# Shaping a Minibinder for a Response Regulator

An exposed methionine, with a second methionine beside it, marks a hydrophobic patch on one helix of a response regulator from Pseudomonadota. Acidic residues border the patch, and a loop bearing proline and tyrosine lies alongside. This surface is the target for a helical minibinder of 80 residues.

Target sequence: MSQSIRGSKVLVVEDEVLIFMMLEDMLSDLGATVAGHATGVAEGVSLVERGGFDVAILDLNLNGTKVFPVAEALQTRGLPFLFTSGYGSAALDGRFADQTCIDKPYQVADISRALSKALSEKVDSPES

Starting binder sequence: RARRVYRIIRAYNLSARRIDRLFRRLRRRIEENPDDEEAFRAFYELAIFYRRNIRDFGFDRRGVEYLEDYFDFLERFRRR

The predicted pose of the binder on its target:
Amino acid sequence: MSQSIRGSKVLVVEDEVLIFMMLEDMLSDLGATVAGHATGVAEGVSLVERGGFDVAILDLNLNGTKVFPVAEALQTRGLPFLFTSGYGSAALDGRFADQTCIDKPYQVADISRALSKALSEKVDSPES
Amino acid sequence: RARRVYRIIRAYNLSARRIDRLFRRLRRRIEENPDDEEAFRAFYELAIFYRRNIRDFGFDRRGVEYLEDYFDFLERFRRR
Repeated sequence: MSQSIRGSKVLVVEDEVLIFMMLEDMLSDLGATVAGHATGVAEGVSLVERGGFDVAILDLNLNGTKVFPVAEALQTRGLPFLFTSGYGSAALDGRFADQTCIDKPYQVADISRALSKALSEKVDSPES
Repeated sequence: RARRVYRIIRAYNLSARRIDRLFRRLRRRIEENPDDEEAFRAFYELAIFYRRNIRDFGFDRRGVEYLEDYFDFLERFRRR
């Protein structure tokens, strides 16, 4: 059974503070909480390694730096995630071509849909 | 720059109430960590946007008073 958005802990990697605060408000509206916030790749990887979250939201564009090392760290740990992108669909690395990516500007409904999908793709048999 | 803030507010269709909430959260973040240059910059750019667009977003006289409070806060912070 997939985990619901309500009660979920979300790691956010986003370098624009206004966008982060809007996203935090949207997550709160959905009953989720921000468990961590990084503005760069190194900080993002450190937060992934620390754990304590159920899903991550990764902005593809971190001041011109690609977020992919954070995505790789999440994949290694089997943790679900999704991307956000500015100015329409971004070209994803082929390794992530099938990953959910939400275009900016996004609304609560977009976040809800992407989170539900990512959480449903989380390992469904934790005790098996 | 104020253009970046303008694009965000217009693209996300933010209401005056949502903008004021962002101001309050940014202020608290600056008060908790005065070295948070990103929060300060965002607050400043949002205050400039708010002043320039007060009539376009349904802001009222109360909103003008909030703007004065926002710029008073910025001046005190700069003197530290």

Every structure and binding outcome described here is computed rather than measured. Each variant is built on the best design so far and compared with it.

In the starting model, binder helix 1 runs from target Glu16 past Leu18 and Ile19 to Met22 and Pro105. Binder helix 2 covers target Met21 and offers arginines to the acidic Glu24 and Asp25.

## Helix 1 and the surrounding bundle

The first variant carries Arg4→Glu/Leu46→Lys, and predicted binding is reduced. Binder Arg4 originally forms a salt bridge with target Glu16, while Leu46 in helix 3 grazes target Leu18. The variant cannot be placed reliably on the target. Repulsion between glutamates and a new charge beside a hydrophobic patch are both plausible causes.

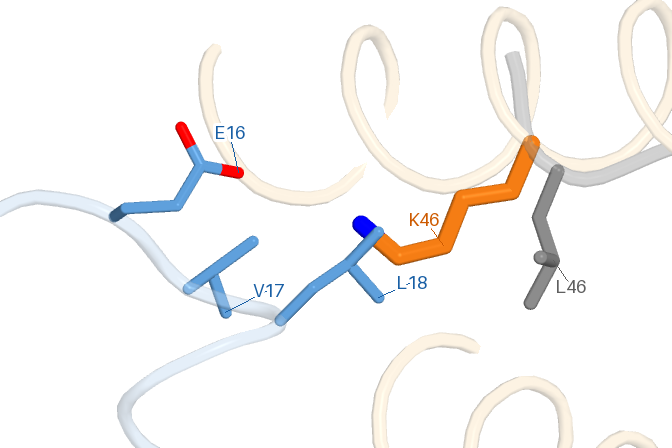
Leu46→Lys, laid onto the earlier pose near target Glu16, Val17 and Leu18, with the old side chain gray, the new one orange and target residues blue. Here and below, any dashes link polar atoms that lie close in one sampled model; the text follows the consensus of the predictions, so the two can differ.

Tyr12→Trp/Arg29→Pro is predicted to be harmful. Before the change, binder Tyr12 rests against target Met22 and Pro105, and Arg29 brushes target Val17 and Met21. Afterward, no dependable binding arrangement emerges. Proline lacks the backbone amide hydrogen used within a helix and may disturb helix 2, but this pair alone cannot assign blame.

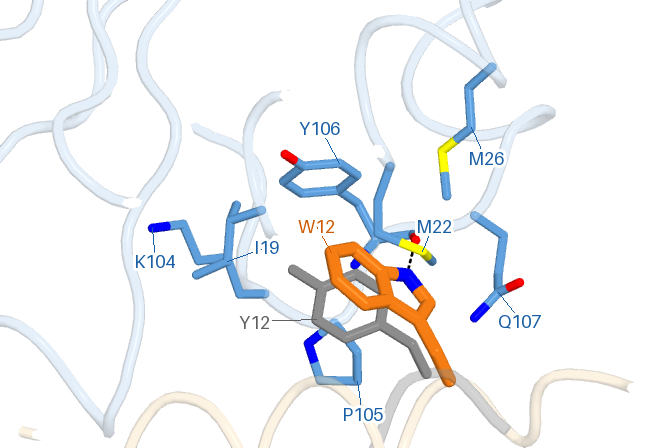
Tyr12→Trp in the double mutant, with target Ile19, Met22, Pro105 and Tyr106.

With Tyr12→Trp alone, predicted binding is greatly improved. The tryptophan keeps the contacts with target Met22 and Pro105, adds Ile19, Lys104 and Tyr106, and hydrogen-bonds to the Tyr106 backbone. Its larger ring system appears to span the gap between the target's helix and loop. The result also identifies Pro29 as the liability in the preceding variant. Trp12 is carried forward.

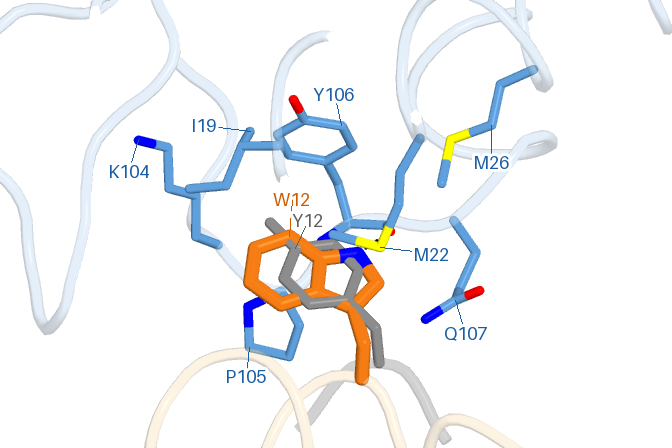
Tyr12→Trp among target Ile19, Met22, Lys104, Pro105 and Tyr106.

Phe77→Met, in helix 4, reduces predicted binding. Neither side chain holds a lasting contact with the target, yet binder Arg4 and Ile8 lose target Glu16, and Arg7 no longer packs against target Tyr87. New contacts with target Lys104 and Val17 do not compensate. Altered packing within the binder may be responsible.

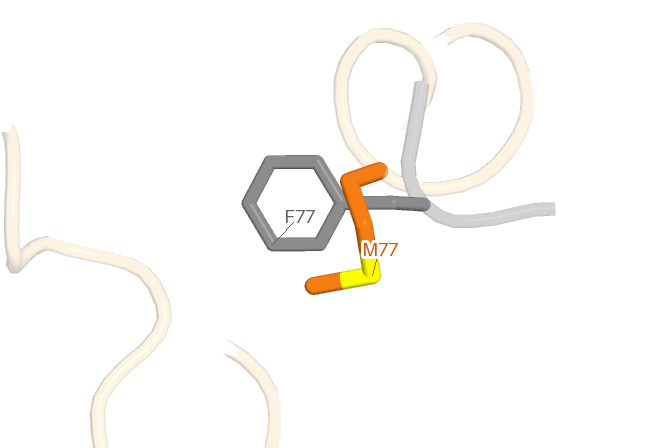
Phe77→Met, with no target residue close enough to draw.

For Val5→Ala/Asp60→Ser, predicted binding is reduced. Binder Val5 lies against target Leu18, which the shorter alanine scarcely reaches, and Arg7 loses its packing with target Tyr87. Loop position 60 stays out of the interface. Thinner hydrophobic coverage is a reasonable explanation, although the serine may also contribute.

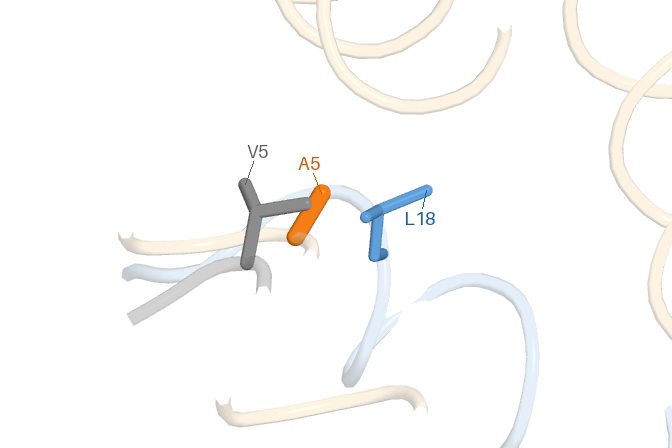
Val5→Ala beside target Leu18.

Arg29→Lys, in helix 2, is predicted to be harmful. In the best design so far, binder Arg29 leans on target Met21, whereas lysine only skims it. Because the charge is preserved, the loss probably reflects shape, as lysine lacks the broad, flat end of arginine.

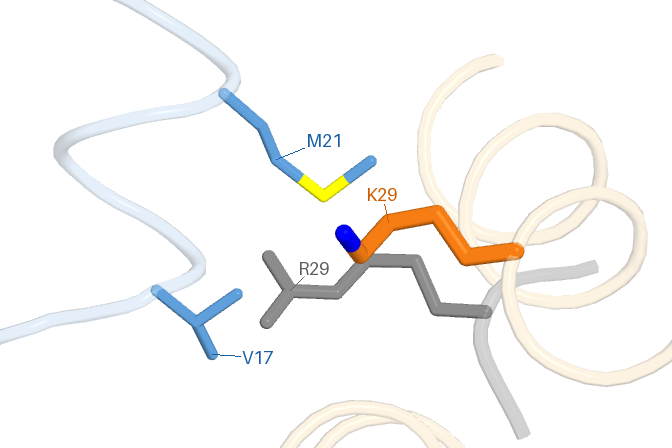
Arg29→Lys near target Val17 and Met21.

The combination Trp12→Phe/Glu68→Ala reduces predicted binding. Phenylalanine still meets target Met22, Lys104, Pro105 and Tyr106, but it misses Ile19 and has no ring NH to donate to the Tyr106 backbone. Binder position 68, in helix 4, has no steady partner on the target either way. The smaller ring is therefore the likelier cause, though it is not tested alone.

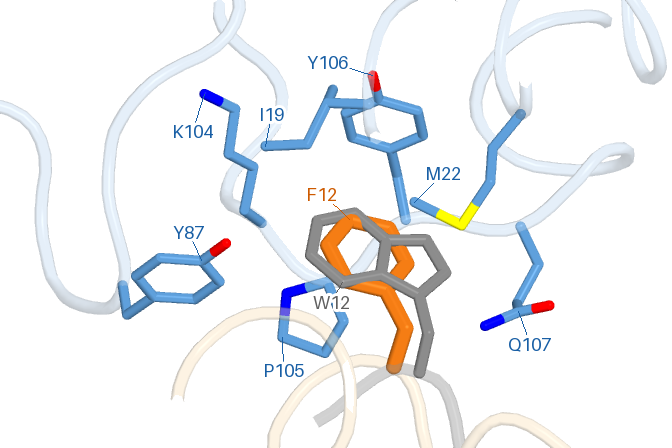
Trp12→Phe among target Ile19, Met22, Lys104, Pro105 and Tyr106.

## Helix 2 and the acidic rim

Leu26→Lys/Arg29→Met greatly improves predicted binding. Binder Leu26 contacts target Val17 and Met21; the lysine gives up Val17, keeps Met21 and forms a salt bridge with Glu24. Lysine suits such a boundary because its hydrocarbon stem ends in a positive charge. Binder position 29 meanwhile moves its packing from target Met21 to Glu24.

Elsewhere, binder Leu14 and Ile19 settle against target Leu18, and binder Leu22 gains target Met22. In exchange, binder Arg21 loses its salt bridge with target Asp25, and Arg25 leaves target Met21. The benefit cannot be divided between the mutations, and both are carried forward with Trp12.

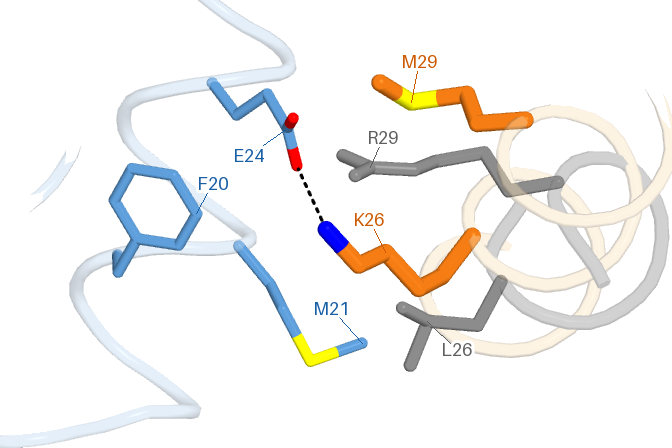
Leu26→Lys/Arg29→Met near target Phe20, Met21 and Glu24, with the old binder laid onto the new pose.

With Arg25→His/Met29→Gly, predicted binding is sharply reduced. Binder Arg25 makes a salt bridge with target Asp25 and a hydrogen bond to Ser28. Histidine, shorter and mostly neutral, touches target Glu24 and Asp25 but makes neither bond. Glycine removes the packing of binder Met29 against target Glu24 and may also loosen the helix.

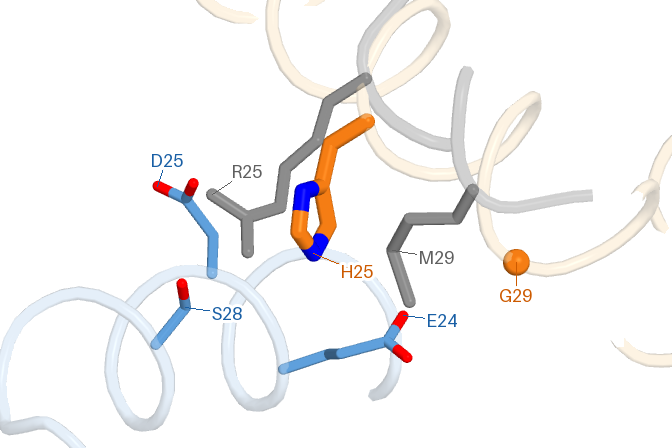
Arg25→His/Met29→Gly opposite target Glu24, Asp25 and Ser28.

Asp35→Gly, in the loop after helix 2, is predicted to be very harmful. Neither residue engages the target steadily. Binder Ile19 loses target Leu18, while Arg21 gains salt bridges with target Asp25 and Asp29, and Phe43 gains target Met21. These mixed changes do not explain so large a loss, although a more flexible loop might.

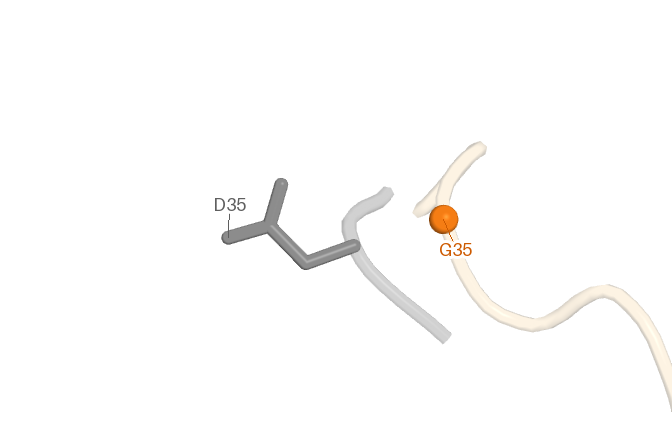
Asp35→Gly, with the old binder laid onto the new pose and no target residue nearby.

## The hydrophobic center

Arg1→Asp/Ile8→Val reduces predicted binding. Binder Ile8 lies across target Glu16, Leu18 and Ile19; the smaller valine keeps Ile19 but otherwise meets Lys104 and Pro105. Binder Asp1, unlike the arginine, comes into faint contact with the like-charged target Glu16. The whole binder shifts, and its Leu14 and Ile19 leave target Leu18 as Ile9 moves in. Either mutation could drive this rearrangement.

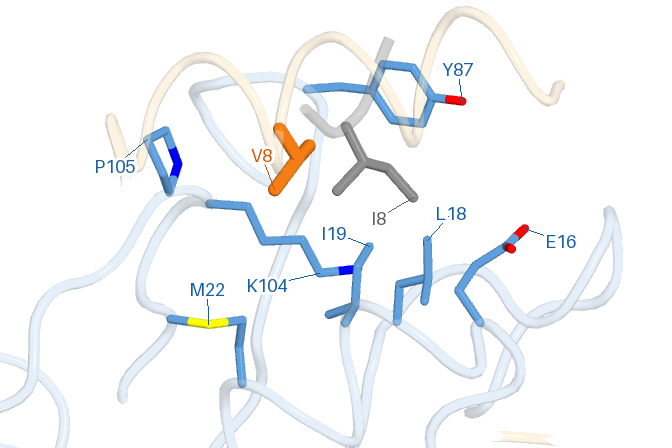
Ile8→Val with target Glu16, Leu18, Ile19, Lys104 and Pro105.

For Arg4→Asn/Leu14→Phe, the reduction in predicted binding is large. Asparagine gives up the salt bridge with target Glu16 and lies against Tyr87 instead. In the binder loop after helix 1, phenylalanine keeps target Met22 but trades Leu18 for Met26. The binder changes position, and its Ile8 loses target Glu16 and Leu18. The missing charge, the bulkier loop residue or both may displace helix 1.

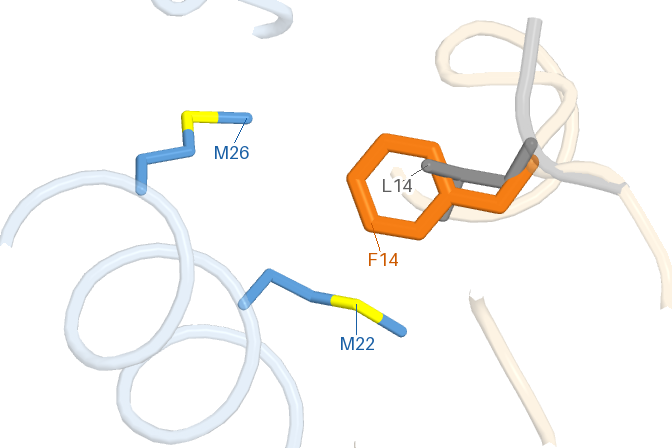
Leu14→Phe beside target Met22 and Met26, with the old binder laid onto the new pose.

## The interface edge and its supporting helices

Met29→Lys is predicted to be very harmful. Packing against target Glu24 gives way to a salt bridge, and binder Arg21 gains bridges to target Asp25 and Asp29. However, binder Ile19, Phe23 and Leu46 lose target Leu18, Met21 and Val17, respectively, with Leu46 moving to Met21. Exposed charge pairs seem a poor exchange for the original hydrophobic fit.

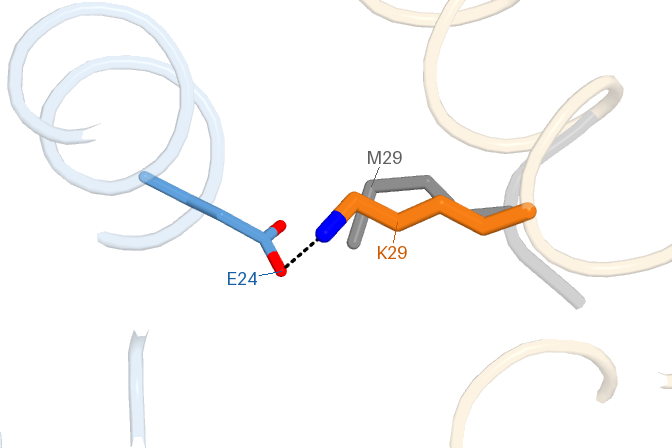
Met29→Lys beside target Glu24.

Arg78→Leu, in helix 4, greatly reduces predicted binding. The position has no persistent target contact in either form. Binder Arg21 again pairs with target Asp25 and Asp29, while binder Ile19 and Leu46 separate from target Leu18 and Val17. The contacts do not reveal how this mutation exerts its effect.

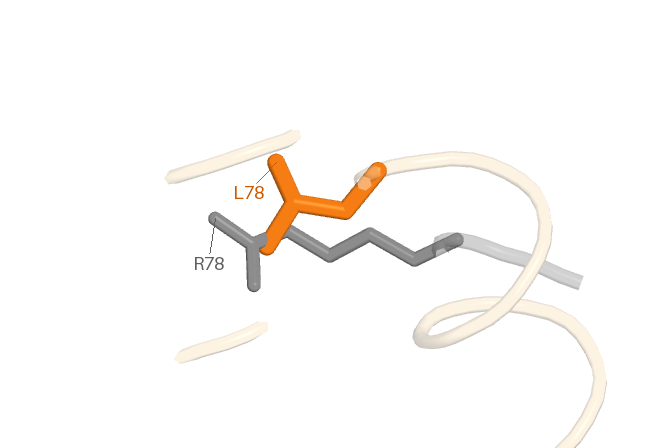
Arg78→Leu, with the old binder laid onto the new pose and no target residue in range.

When helix 3 receives Arg55→Ala, predicted binding is strongly reduced. This position also lies outside the interface. Binder Ile19 loses target Leu18, and binder Leu46 takes the place of Phe23 against target Met21. An indirect change in the helical bundle is possible, but the cause is unclear.

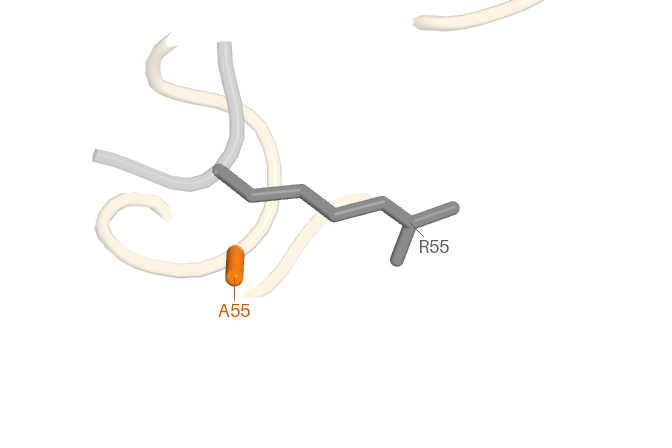
Arg55→Ala, with no target residue near enough to show.

Asp56→Glu/Tyr70→Ser, in helices 3 and 4, is predicted to be highly harmful. Neither position holds onto the target before or after. Even so, binder Ile19, Phe23 and Leu46 lose their hydrophobic partners as Arg21 gains salt bridges with target Asp25 and Asp29. Removing a large aromatic side chain might weaken the bundle, though the glutamate cannot be excluded as a cause.

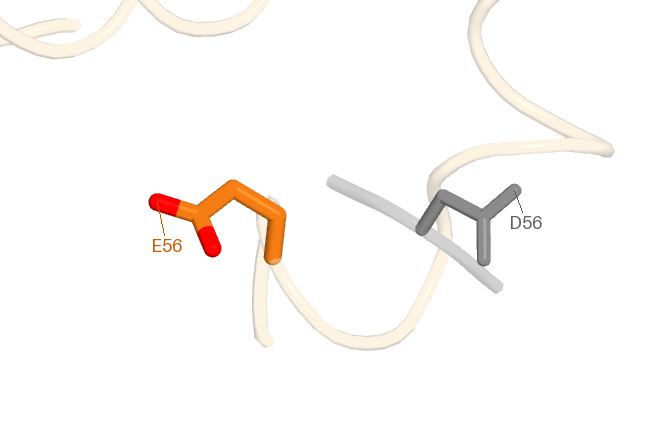
Asp56→Glu, with the old binder laid onto the new pose and no target residue close by.

With Arg7→Lys/Tyr50→His, predicted binding is greatly reduced. Binder Arg7 and Tyr50 make only glancing contact with target Tyr87 and Leu18, respectively, and their replacements maintain none. Binder Ile19 also loses target Leu18, while Leu46 gains target Met21. The direct losses look too small to explain the outcome, so one or both residues may help position their neighbors.

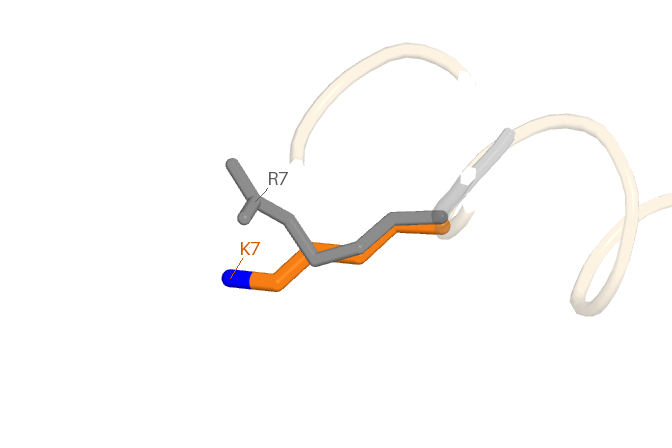
Arg7→Lys, with no target residue close enough to draw.

## Around the methionine pair

Leu14→Met/Leu22→Asp is predicted to be severely harmful. Binder Leu14 normally covers target Leu18 and Met22, and binder Leu22 sits against target Met21, Met22 and Asp25. The variant yields no trustworthy placement. Aspartate is the stronger suspect, since it would bring a negative charge against the methionines and next to another acid.

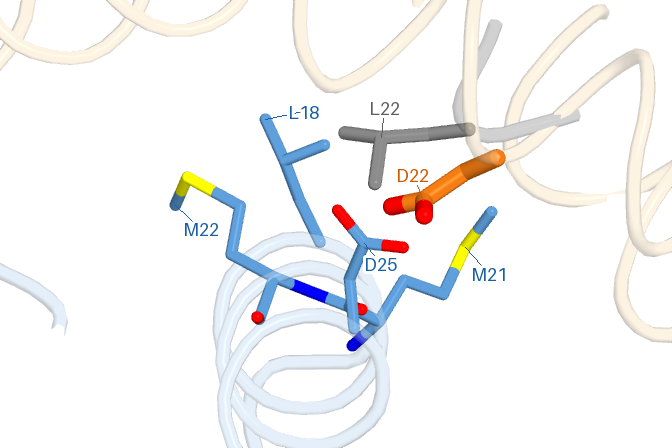
Leu22→Asp, laid onto the earlier pose near target Leu18, Met21, Met22 and Asp25.

Trp12→Tyr/Lys26→Leu restores two starting residues and greatly reduces predicted binding. Tyrosine keeps target Met22, Pro105 and Tyr106 but loses Ile19 and Lys104. Leucine keeps target Met21 but cannot form the salt bridge with Glu24, and binder Leu14 and Ile19 withdraw from target Leu18. Binder Met29 alone is apparently not enough to preserve the interface.

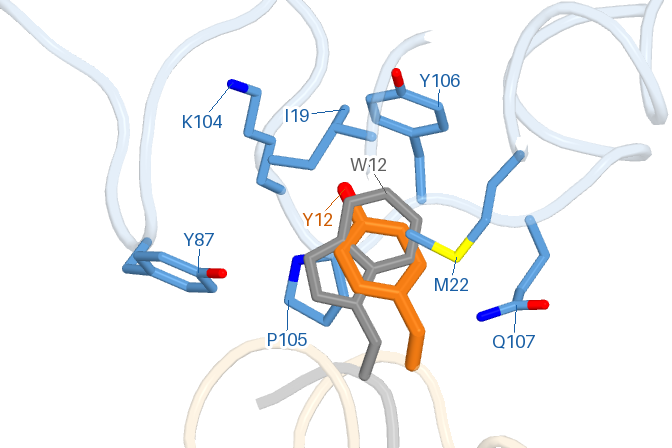
Trp12→Tyr among target Ile19, Met22, Lys104, Pro105 and Tyr106.

## The whole interface

The best design overall carries Tyr12→Trp/Leu26→Lys/Arg29→Met. Its predicted binding is greatly improved over the start, and its interface is modeled with confidence.

Final binder sequence: RARRVYRIIRAWNLSARRIDRLFRRKRRMIEENPDDEEAFRAFYELAIFYRRNIRDFGFDRRGVEYLEDYFDFLERFRRR

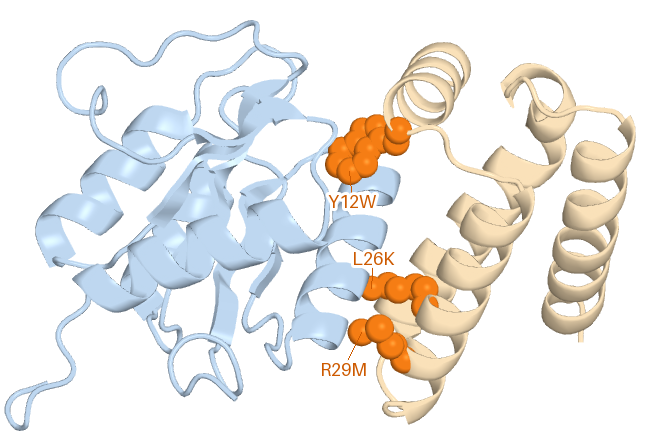
The final complex, with the target pale blue, the binder pale orange and the side chains that differ from the start as orange spheres.

The predictions favor a binder that covers the target's hydrophobic helix and reaches the adjoining loop. Tryptophan at binder position 12 has the clearest support, linking target Ile19 and Met22 with Lys104, Pro105 and Tyr106. Its hydrogen bond to the backbone is absent from the final model, which suggests that breadth of packing matters more. Binder Ile8, Leu14 and Ile19 surround target Leu18 with aliphatic side chains, binder Leu22 and Phe23 cover target Met21, and Leu46 meets target Val17.

At the acidic rim, the models favor long, positive side chains: binder Arg4 for target Glu16, Arg25 for target Asp25, and Lys26 for target Glu24, although each is tested only alongside another mutation. At binder position 29, methionine is preferred to lysine.

The predictions argue against proline in helix 2 and, less directly, against acids facing target Glu16 or the methionines and smaller side chains over the hydrophobic patch. They also discourage treating positions outside the interface as free to change. Above all, they favor keeping the packing around target Leu18 and Met21 over gaining extra salt bridges at its expense.